User: How does a nanobody grip a mostly helical surface where charged and polar side chains surround only a few greasy ones? The target is a CARD domain-containing protein from Lymphocystivirus.

Target sequence: MAQNLIRIHKIKIIYGGTKCYTLLLEKLQQESLITIEEYISLKTVSLRQIRDSVASLIESLQCEGEDCCRRLITCLKQDNRLRPFFPCTLSRCVKKLAL

Starting nanobody: QVQLVESGGGLVQAGDSLRLSCAASGRLIGVLLAGWFRQALGKEREFVAVISWYDGTTYYTDSVKGRFTISRDNAKNTVYLQMNSLKPEDTAVYYCARQLSGDYDSYRRPESYDYWGQGTQVTVSS

In silico complex, binder last:
């Protein structure tokens, strides 16, 4: 299940998301995983609080359900700008869950 | 616009317990802190308790330590305040709040919170 894969890799996903925060938010908004209002709000977070904002964001999306988690994993592994920041094992897991 | 809705207030006797709930009417993404404040008649709104959304770390004002417990259910986007051993001094309107972009070190300050409920009355008679 995609929810379980996010749980297992959560620390690495948070770390990767912290490193590419602006790119992550742009992609999530482009794919309608977050709204424009949410995007604007998340961009105002101070540098000191970026890691915690990513952690909260990922947990909130994880709680939205399996379909949201599947879309999130797809975003992280198939976007050329995001892909280098996240574990390659997510690719295998997304393919397995989609089938 | 997302609204926070408190419930669980009421009139009780000293020593009783109440559990307050605070639910969001819609999705709030990126919450950093969730808190409870209270305002007694003729006084300013004061900090009661706060919980960190992602790791569950809690802080309390001294007068409620050991009696009140804040908790959260992230799946329901709901925050709770369990109030035990209530005293007449706990009589107030209780407000829940969420911080999305404020400074963590300002968790005691109402102005660091972005979303507020309308409040629920708790009255403790002796």
């Amino acid at each position: 299940m995609a929810q379980n894969l996010i749980r297992i890799h959560k620390i690495k996903i948070i770390y990767g998301g912290t490193k590419c925060y602006t790119l992550l938010l742009e992609k999530l908004q482009q794919e309608s995983l977050i709204t424009i209002e949410e995007y604007i709000s998340l961009k105002t977070v101070s540098l000191r609080q970026i890691r915690d904002s990513v952690a909260s964001l990922i947990e909130s999306l994880q709680c939205e359900g399996e379909d949201c988690c599947r879309r999130l994993i797809t975003c992280l592994k198939q976007d050329n700008r995001l892909r280098p920041f996240f574990p390659c094992t997510l690719s295998r897991c997304v393919k397995k869950l989609a089938l | 616009q997302v609204q926070l809705v408190e419930s669980g207030g009421g009139l009780v006797q000293a020593g009783d317990s109440l559990r307050l709930s605070c639910a969001a009417s819609g999705r709030l993404i990126g919450v950093l802190l969730a808190g409870w404040f209270r305002q007694a008649l003729g006084k300013e709104r004061e900090f009661v308790a706060v919980i960190s959304w992602y790791d569950g770390t809690t802080y309390y004002t001294d007068s409620v330590k050991g009696r009140f417990t804040i908790s959260r259910d992230n799946a329901k986007n709901t925050v709770y305040l369990q109030m035990n051993s209530l005293k007449p001094e706990d009589t107030a309107v209780y407000y829940c709040a969420r911080q999305l972009s404020g400074d963590y070190d300002s968790y005691r300050r109402p102005e660091s919170y972005d979303y507020w409920g309308q409040g629920t009355q708790v009255t403790v008679s002796s």

Reply: It has to pair charges and satisfy hydrogen bonds while covering the available nonpolar surface. Nothing here is measured: structures and outcomes alike are computed predictions. Numbering is sequential along each chain, and every mutation is in the binder. Each mutant is compared with the parent, the best design so far.

User: Does I29T with L32I bind better or worse than the parent?

Reply: Far worse, by prediction. In CDR1, binder Ile29 rests against target Glu38, Leu57 and Ser60, and Leu32 against target Asp52 and Ser53. The mutant has no reliable docked structure. Added polarity at 29 or altered branching at 32 could spoil the fit.

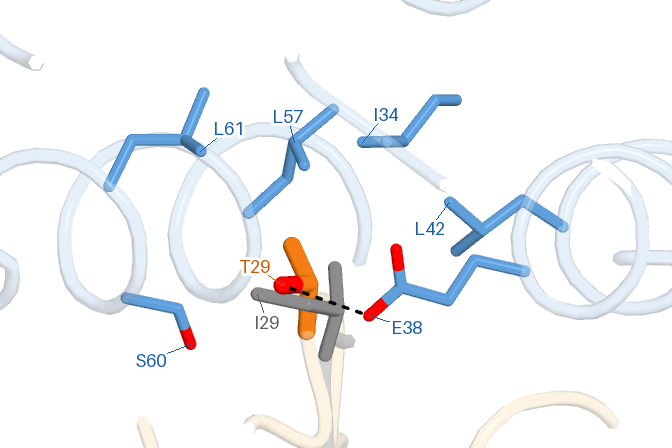
I29T near target Glu38, Leu57 and Ser60, with the old side chain gray, the new one orange and target residues blue. The close-ups each come from a single predicted structure, whose polar contacts are dashed; only those that persist from model to model count as bonds in the text.

User: Is the L100G, D103E, Y104N mutant a stronger binder?

Reply: No, it is predicted to be much weaker. In the parent's CDR3, Leu100 grazes the target, Asp103 pairs with target Arg48, and Tyr104 hydrogen-bonds to and covers target Asp52. The charge survives, but its reach changes and a ring disappears. With placement uncertain, the cause stays open.

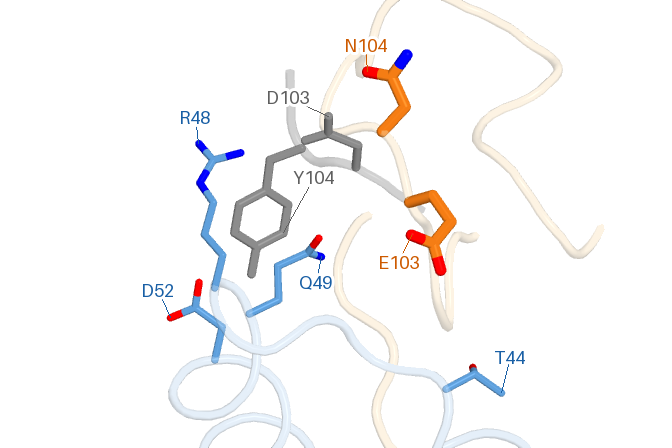
Y104N and D103E, laid onto the parent's pose, near target Arg48, Gln49 and Asp52.

User: Is Y54F with L100Q enhancing, neutral or detrimental?

Reply: Neutral in the model. In CDR2, Phe54 still lies against target Asp52 and Ala55 but lacks tyrosine's hydrogen bond to Asp52. Binder Gln100 gains one to target Ser41. These may offset each other, or both may matter little. The parent stays.

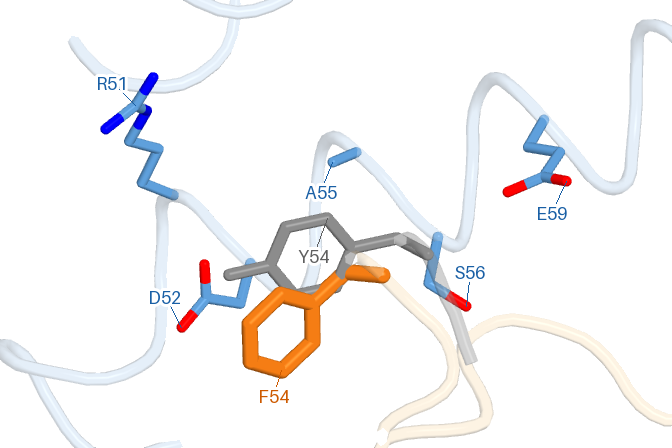
Y54F near target Asp52 and Ala55.

User: Is G30L with Y54W likely to hurt the interaction?

Reply: Yes, the predicted loss is large, and no convincing complex forms. Binder Gly30 sits lightly against target Leu42, Ser56, Leu57 and Ser60, where leucine may not fit. Tryptophan also enlarges the binder's ring beside target Asp52.

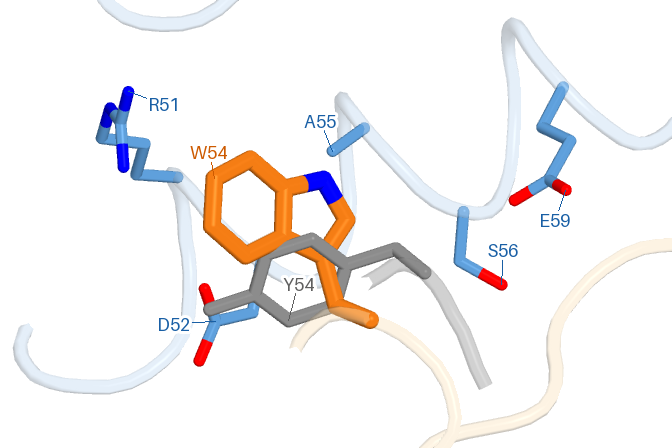
Y54W near target Asp52, Ala55 and Ser56.

User: Better or worse with R27F and Y54W?

Reply: Computed binding drops sharply, with no dependable pose. Binder Arg27, in CDR1, forms salt bridges with target Glu38 and Glu64 and hydrogen-bonds to the backbone of target Leu33. Phenylalanine can do neither, though the accompanying tryptophan clouds the blame.

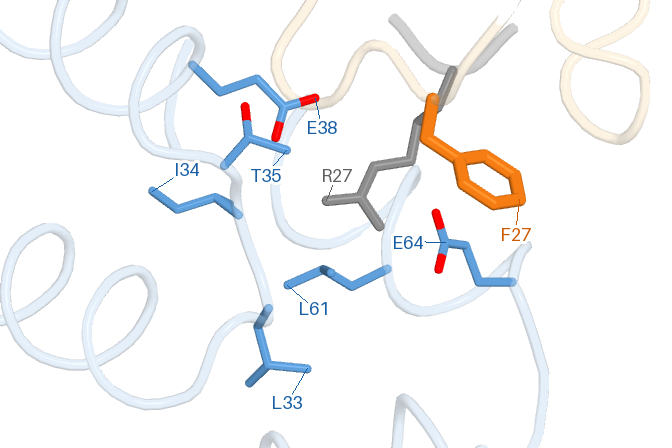
R27F near target Leu33, Glu38 and Glu64.

User: Does L32N with Y54F bind more strongly?

Reply: No, far more weakly, the model suggests, and it cannot place the binder confidently. Phe54 was tolerated alongside Gln100, so suspicion falls on swapping the binder's nonpolar Leu32 for an amide beside target Asp52 and Ser53.

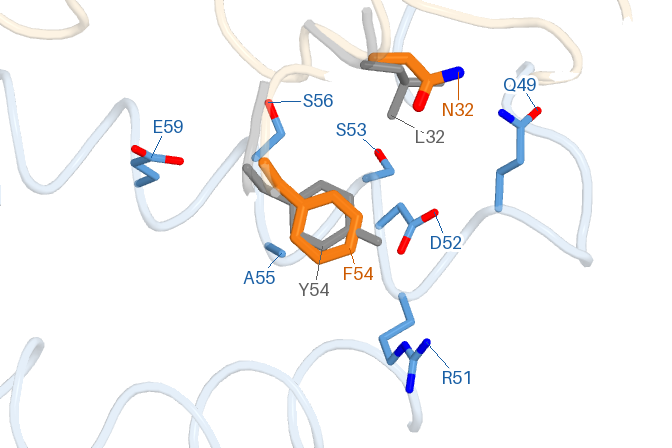
Y54F and L32N near target Asp52, Ser53 and Ala55.

User: How would you classify L32Y with D103F?

Reply: Strongly detrimental, as predicted, with no settled pose. Tyrosine may crowd the space binder Leu32 fills, while Phe103 gives up the salt bridge to target Arg48. Their effects cannot be separated.

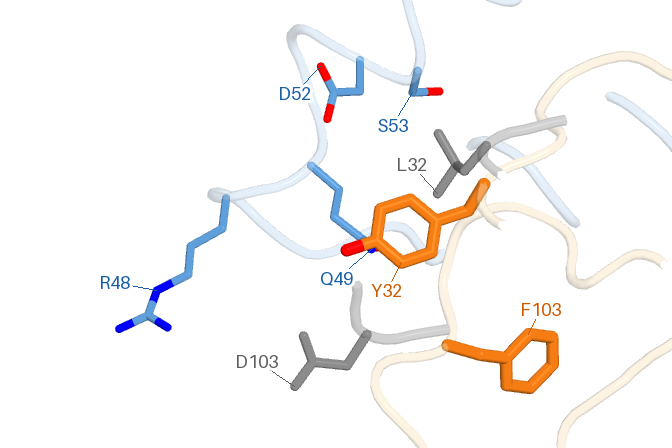
L32Y and D103F near target Arg48, Asp52 and Ser53.

User: Would L32N with D105E hurt?

Reply: Yes, it is expected to hurt badly, and docking is unreliable. Binder Asp105, in CDR3, also pairs with target Arg48, and glutamate keeps that charge. Asn32 recurs in a poor mutant, again suggesting that leucine's packing matters.

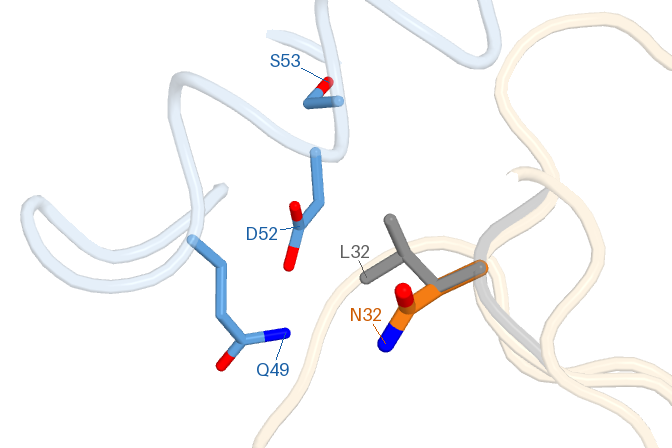
L32N, laid onto the parent's pose, near target Gln49, Asp52 and Ser53.

User: Is Y54W with L100N better or worse?

Reply: Neither; predicted binding is about the same, so the parent stays. Binder Trp54 touches target Ala55 but loses the Asp52 contacts, and Asn100 only brushes target Ser41 and Val45, as leucine does. Tryptophan can evidently fit, which casts more suspicion on its earlier partners, G30L and R27F.

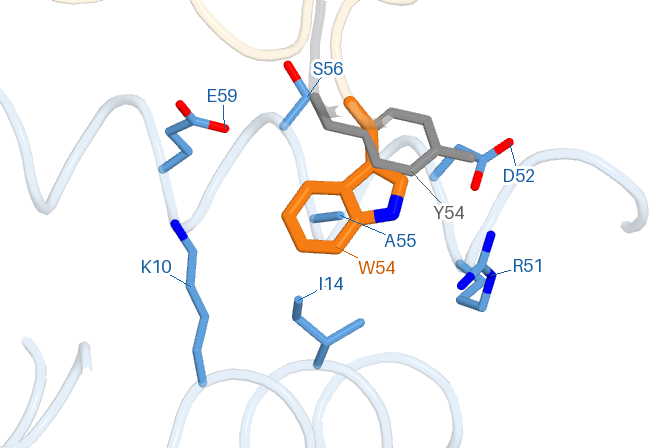
Y54W near target Asp52, Ala55 and Glu59.

User: Is Y54N with Y104I stronger?

Reply: Yes, stronger by prediction, and it becomes the parent. Binder Asn54 hydrogen-bonds to the backbone of target Asp52 and Ser56 and nestles against Ala55 and Ser56. Binder Ile104 leaves Asp52 for target Gln49, packing there and making a backbone hydrogen bond. A short amide may reach the helix backbone more easily than a ring, but either mutation could drive the gain.

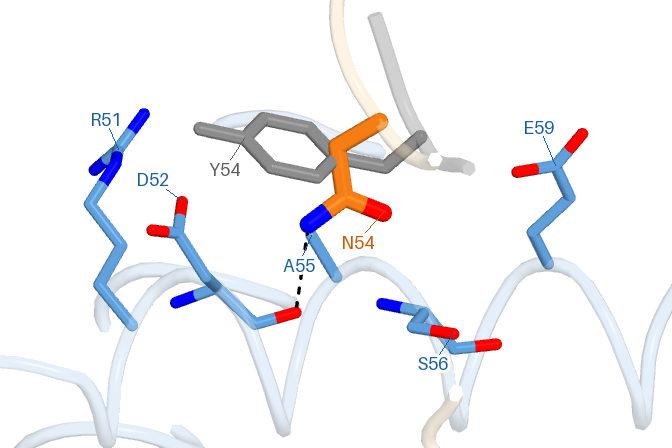
Y54N near target Asp52, Ala55 and Ser56.

User: Enhancing, neutral or detrimental: I29P, S101H and I104V?

Reply: Enhancing in the model, so all three carry forward. Binder Pro29 keeps the packing on target Glu38 and Leu57 and adds Ser60, while neighboring Gly30 gains a backbone hydrogen bond to target Ser56. In CDR3, His101 replaces a barely engaged serine, hydrogen-bonding to target Ser41 and Thr44 and lying against both and Val45. Binder Val104 retains only slight contact with target Gln49. Proline may steady the loop while histidine fills unused space, though neither is tested alone.

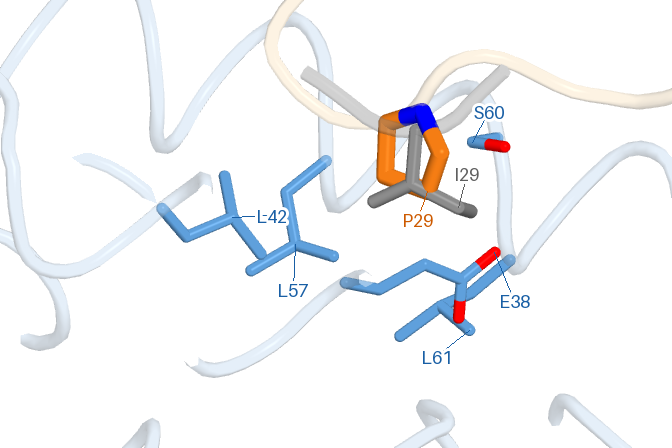
I29P near target Glu38, Leu57 and Ser60.

User: Is P29A with L32R likely to do harm?

Reply: Yes, severe harm is predicted, with no trustworthy pose. Alanine offers less surface to target Leu57 than proline. Binder Leu32 now rests on target Gln49 and Asp52; arginine might seem suited to that aspartate, but could be too long or too polar.

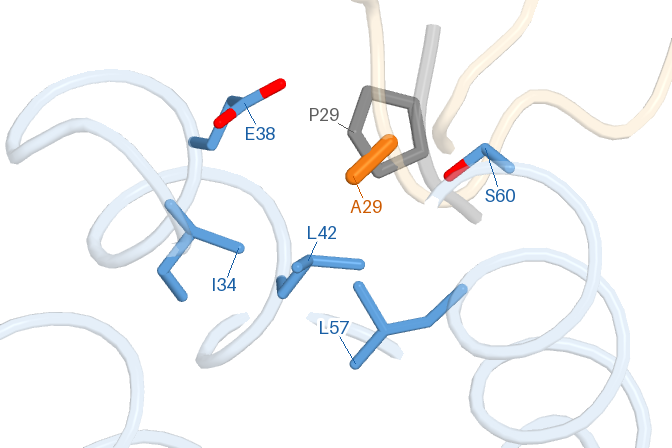
P29A near target Glu38, Leu57 and Ser60.

User: Does binding improve or drop with L32N and H101T?

Reply: It drops steeply in the prediction, leaving the pose uncertain. Threonine probably cannot span target Ser41, Thr44 and Val45 like histidine, but binder Asn32 has accompanied large losses before and might suffice.

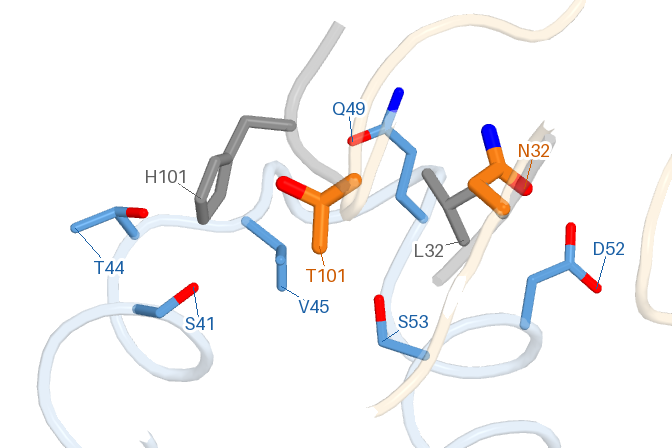
H101T and L32N, laid onto the parent's pose, near target Ser41, Thr44, Gln49 and Asp52.

User: Is R27Q with L32W a stronger binder?

Reply: No, modelled binding is far weaker, without a credible complex. Binder Gln27 can hydrogen-bond but offers no charge to target Glu38 and Glu64, and Trp32 puts a bulky ring where leucine fits.

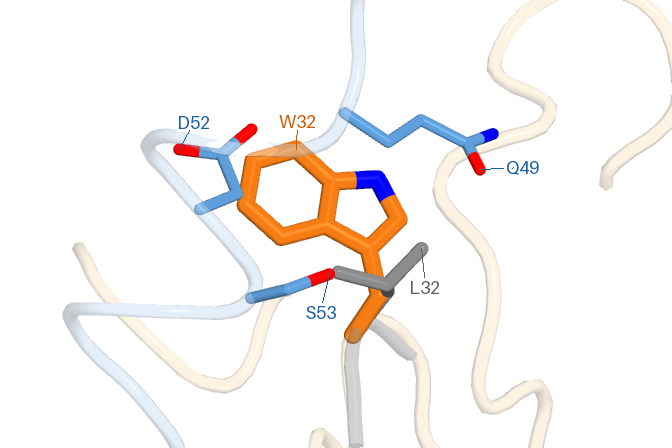
L32W, laid onto the parent's pose, near target Gln49, Asp52 and Ser53.

User: Where does R27K with H101F fall?

Reply: Heavily detrimental, by computation, with no firm placement. Lysine keeps the charge but lacks arginine's broad, forked hydrogen-bonding group. Phenylalanine keeps a ring but cannot hydrogen-bond to target Ser41 or Thr44. Either loss could be responsible.

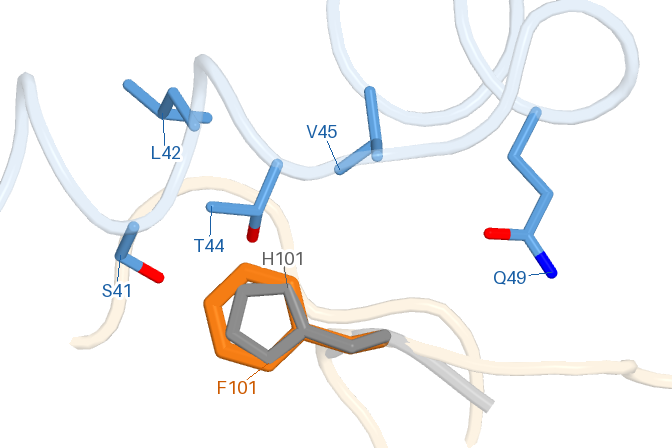
H101F, laid onto the parent's pose, near target Ser41, Thr44 and Val45.

User: Will G30S with D103G hurt?

Reply: Yes, the expected drop is large, and docking is unresolved. Binder Gly30 bonds through its backbone to target Ser56, where even serine may intrude. Binder Asp103 now only skims target Gln49, so lost contacts there explain little, although glycine could loosen CDR3.

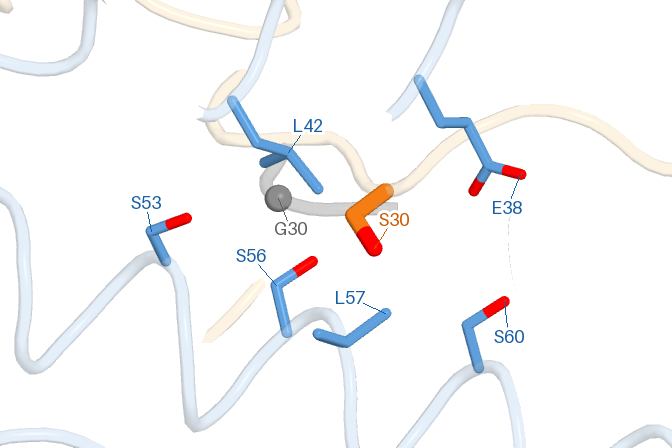
G30S near target Ser56, Leu57 and Ser60.

User: Better or worse with R27G and D103G?

Reply: Much worse in the model, with no reliable pose. Removing binder Arg27 strips the salt bridges to target Glu38 and Glu64, a plausible cause, but D103G is shared with the previous mutant and may contribute.

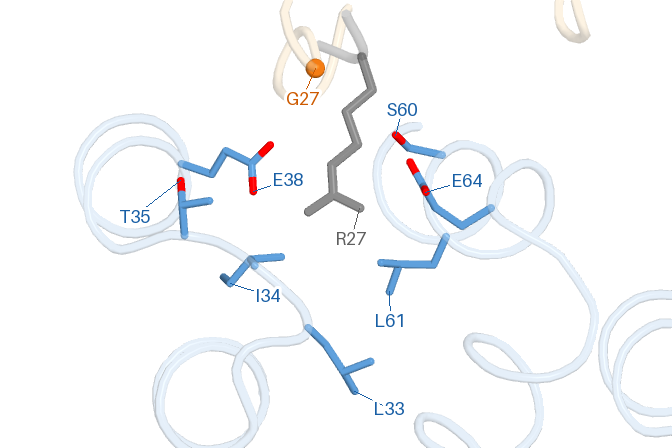
R27G, laid onto the parent's pose, near target Leu33, Glu38 and Glu64.

User: Is D103Y with V104M stronger?

Reply: Yes, predicted binding improves, making this the parent. Both old residues hardly reach target Gln49, whereas binder Tyr103 lies against target Arg48 and Met104 against target Asp52. Larger side chains seem to recover unused surface, and aromatic rings often suit arginine. The pair gains even though binder His101 loses one hydrogen bond to target Ser41 and its packing on Thr44.

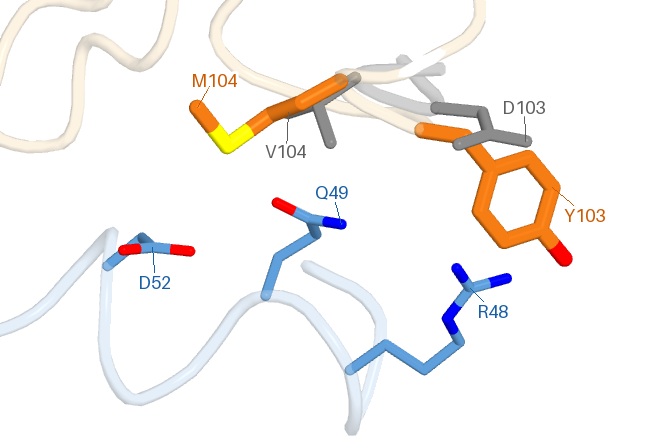
D103Y and V104M near target Arg48, Gln49 and Asp52.

User: How do you classify G102Y with Y103D?

Reply: Very detrimental, by prediction, with no confident docking. Binder Gly102 makes a backbone hydrogen bond to target Gln49, and a ring may obstruct that approach. Aspartate at 103 removes tyrosine's packing on target Arg48, but earlier parents tolerated it, so suspicion leans toward Tyr102.

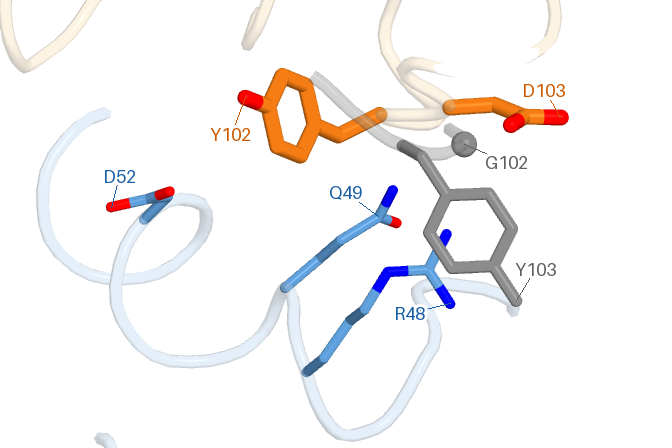
G102Y and Y103D near target Arg48, Gln49 and Asp52.

User: Which design is best overall?

Reply: The one carrying I29P, Y54N, S101H, D103Y and Y104M. Its modelled interface is confident, and it is predicted to bind far better than the start.

Final sequence: QVQLVESGGGLVQAGDSLRLSCAASGRLPGVLLAGWFRQALGKEREFVAVISWNDGTTYYTDSVKGRFTISRDNAKNTVYLQMNSLKPEDTAVYYCARQLHGYMDSYRRPESYDYWGQGTQVTVSS

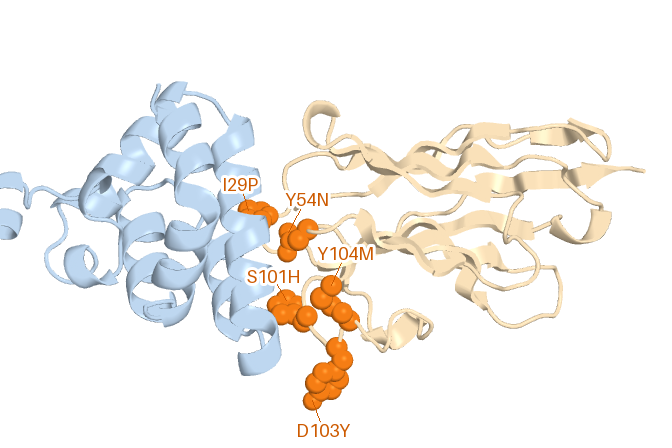
The final complex, with the target pale blue, the binder pale orange and side chains that differ from the start as orange spheres.

User: What does this target want from a binder?

Reply: In CDR1, the predictions favor Arg27 against target Glu38 and Glu64, nonpolar Pro29 over target Leu57, and Leu32 beside target Gln49 and Asp52. The backbones of binder Gly30 and Val31 bond to target Ser56. In CDR2, they favor a short amide at 54 that reaches the target's backbone, while framework Arg72 and Asn74 engage target Glu59.

In CDR3, they favor His101 against target Ser41, Thr44 and Val45, Gly102 beside target Gln49, Tyr103 on target Arg48 and Met104 on target Asp52. Binder position 100 seems tolerant, and the starting salt bridges to Arg48 appear dispensable.

They argue against replacing binder Arg27, Leu32 or His101, even with similar residues, and against side chains at Gly30 or Gly102. Because mutations always come in combination, these preferences remain inferences.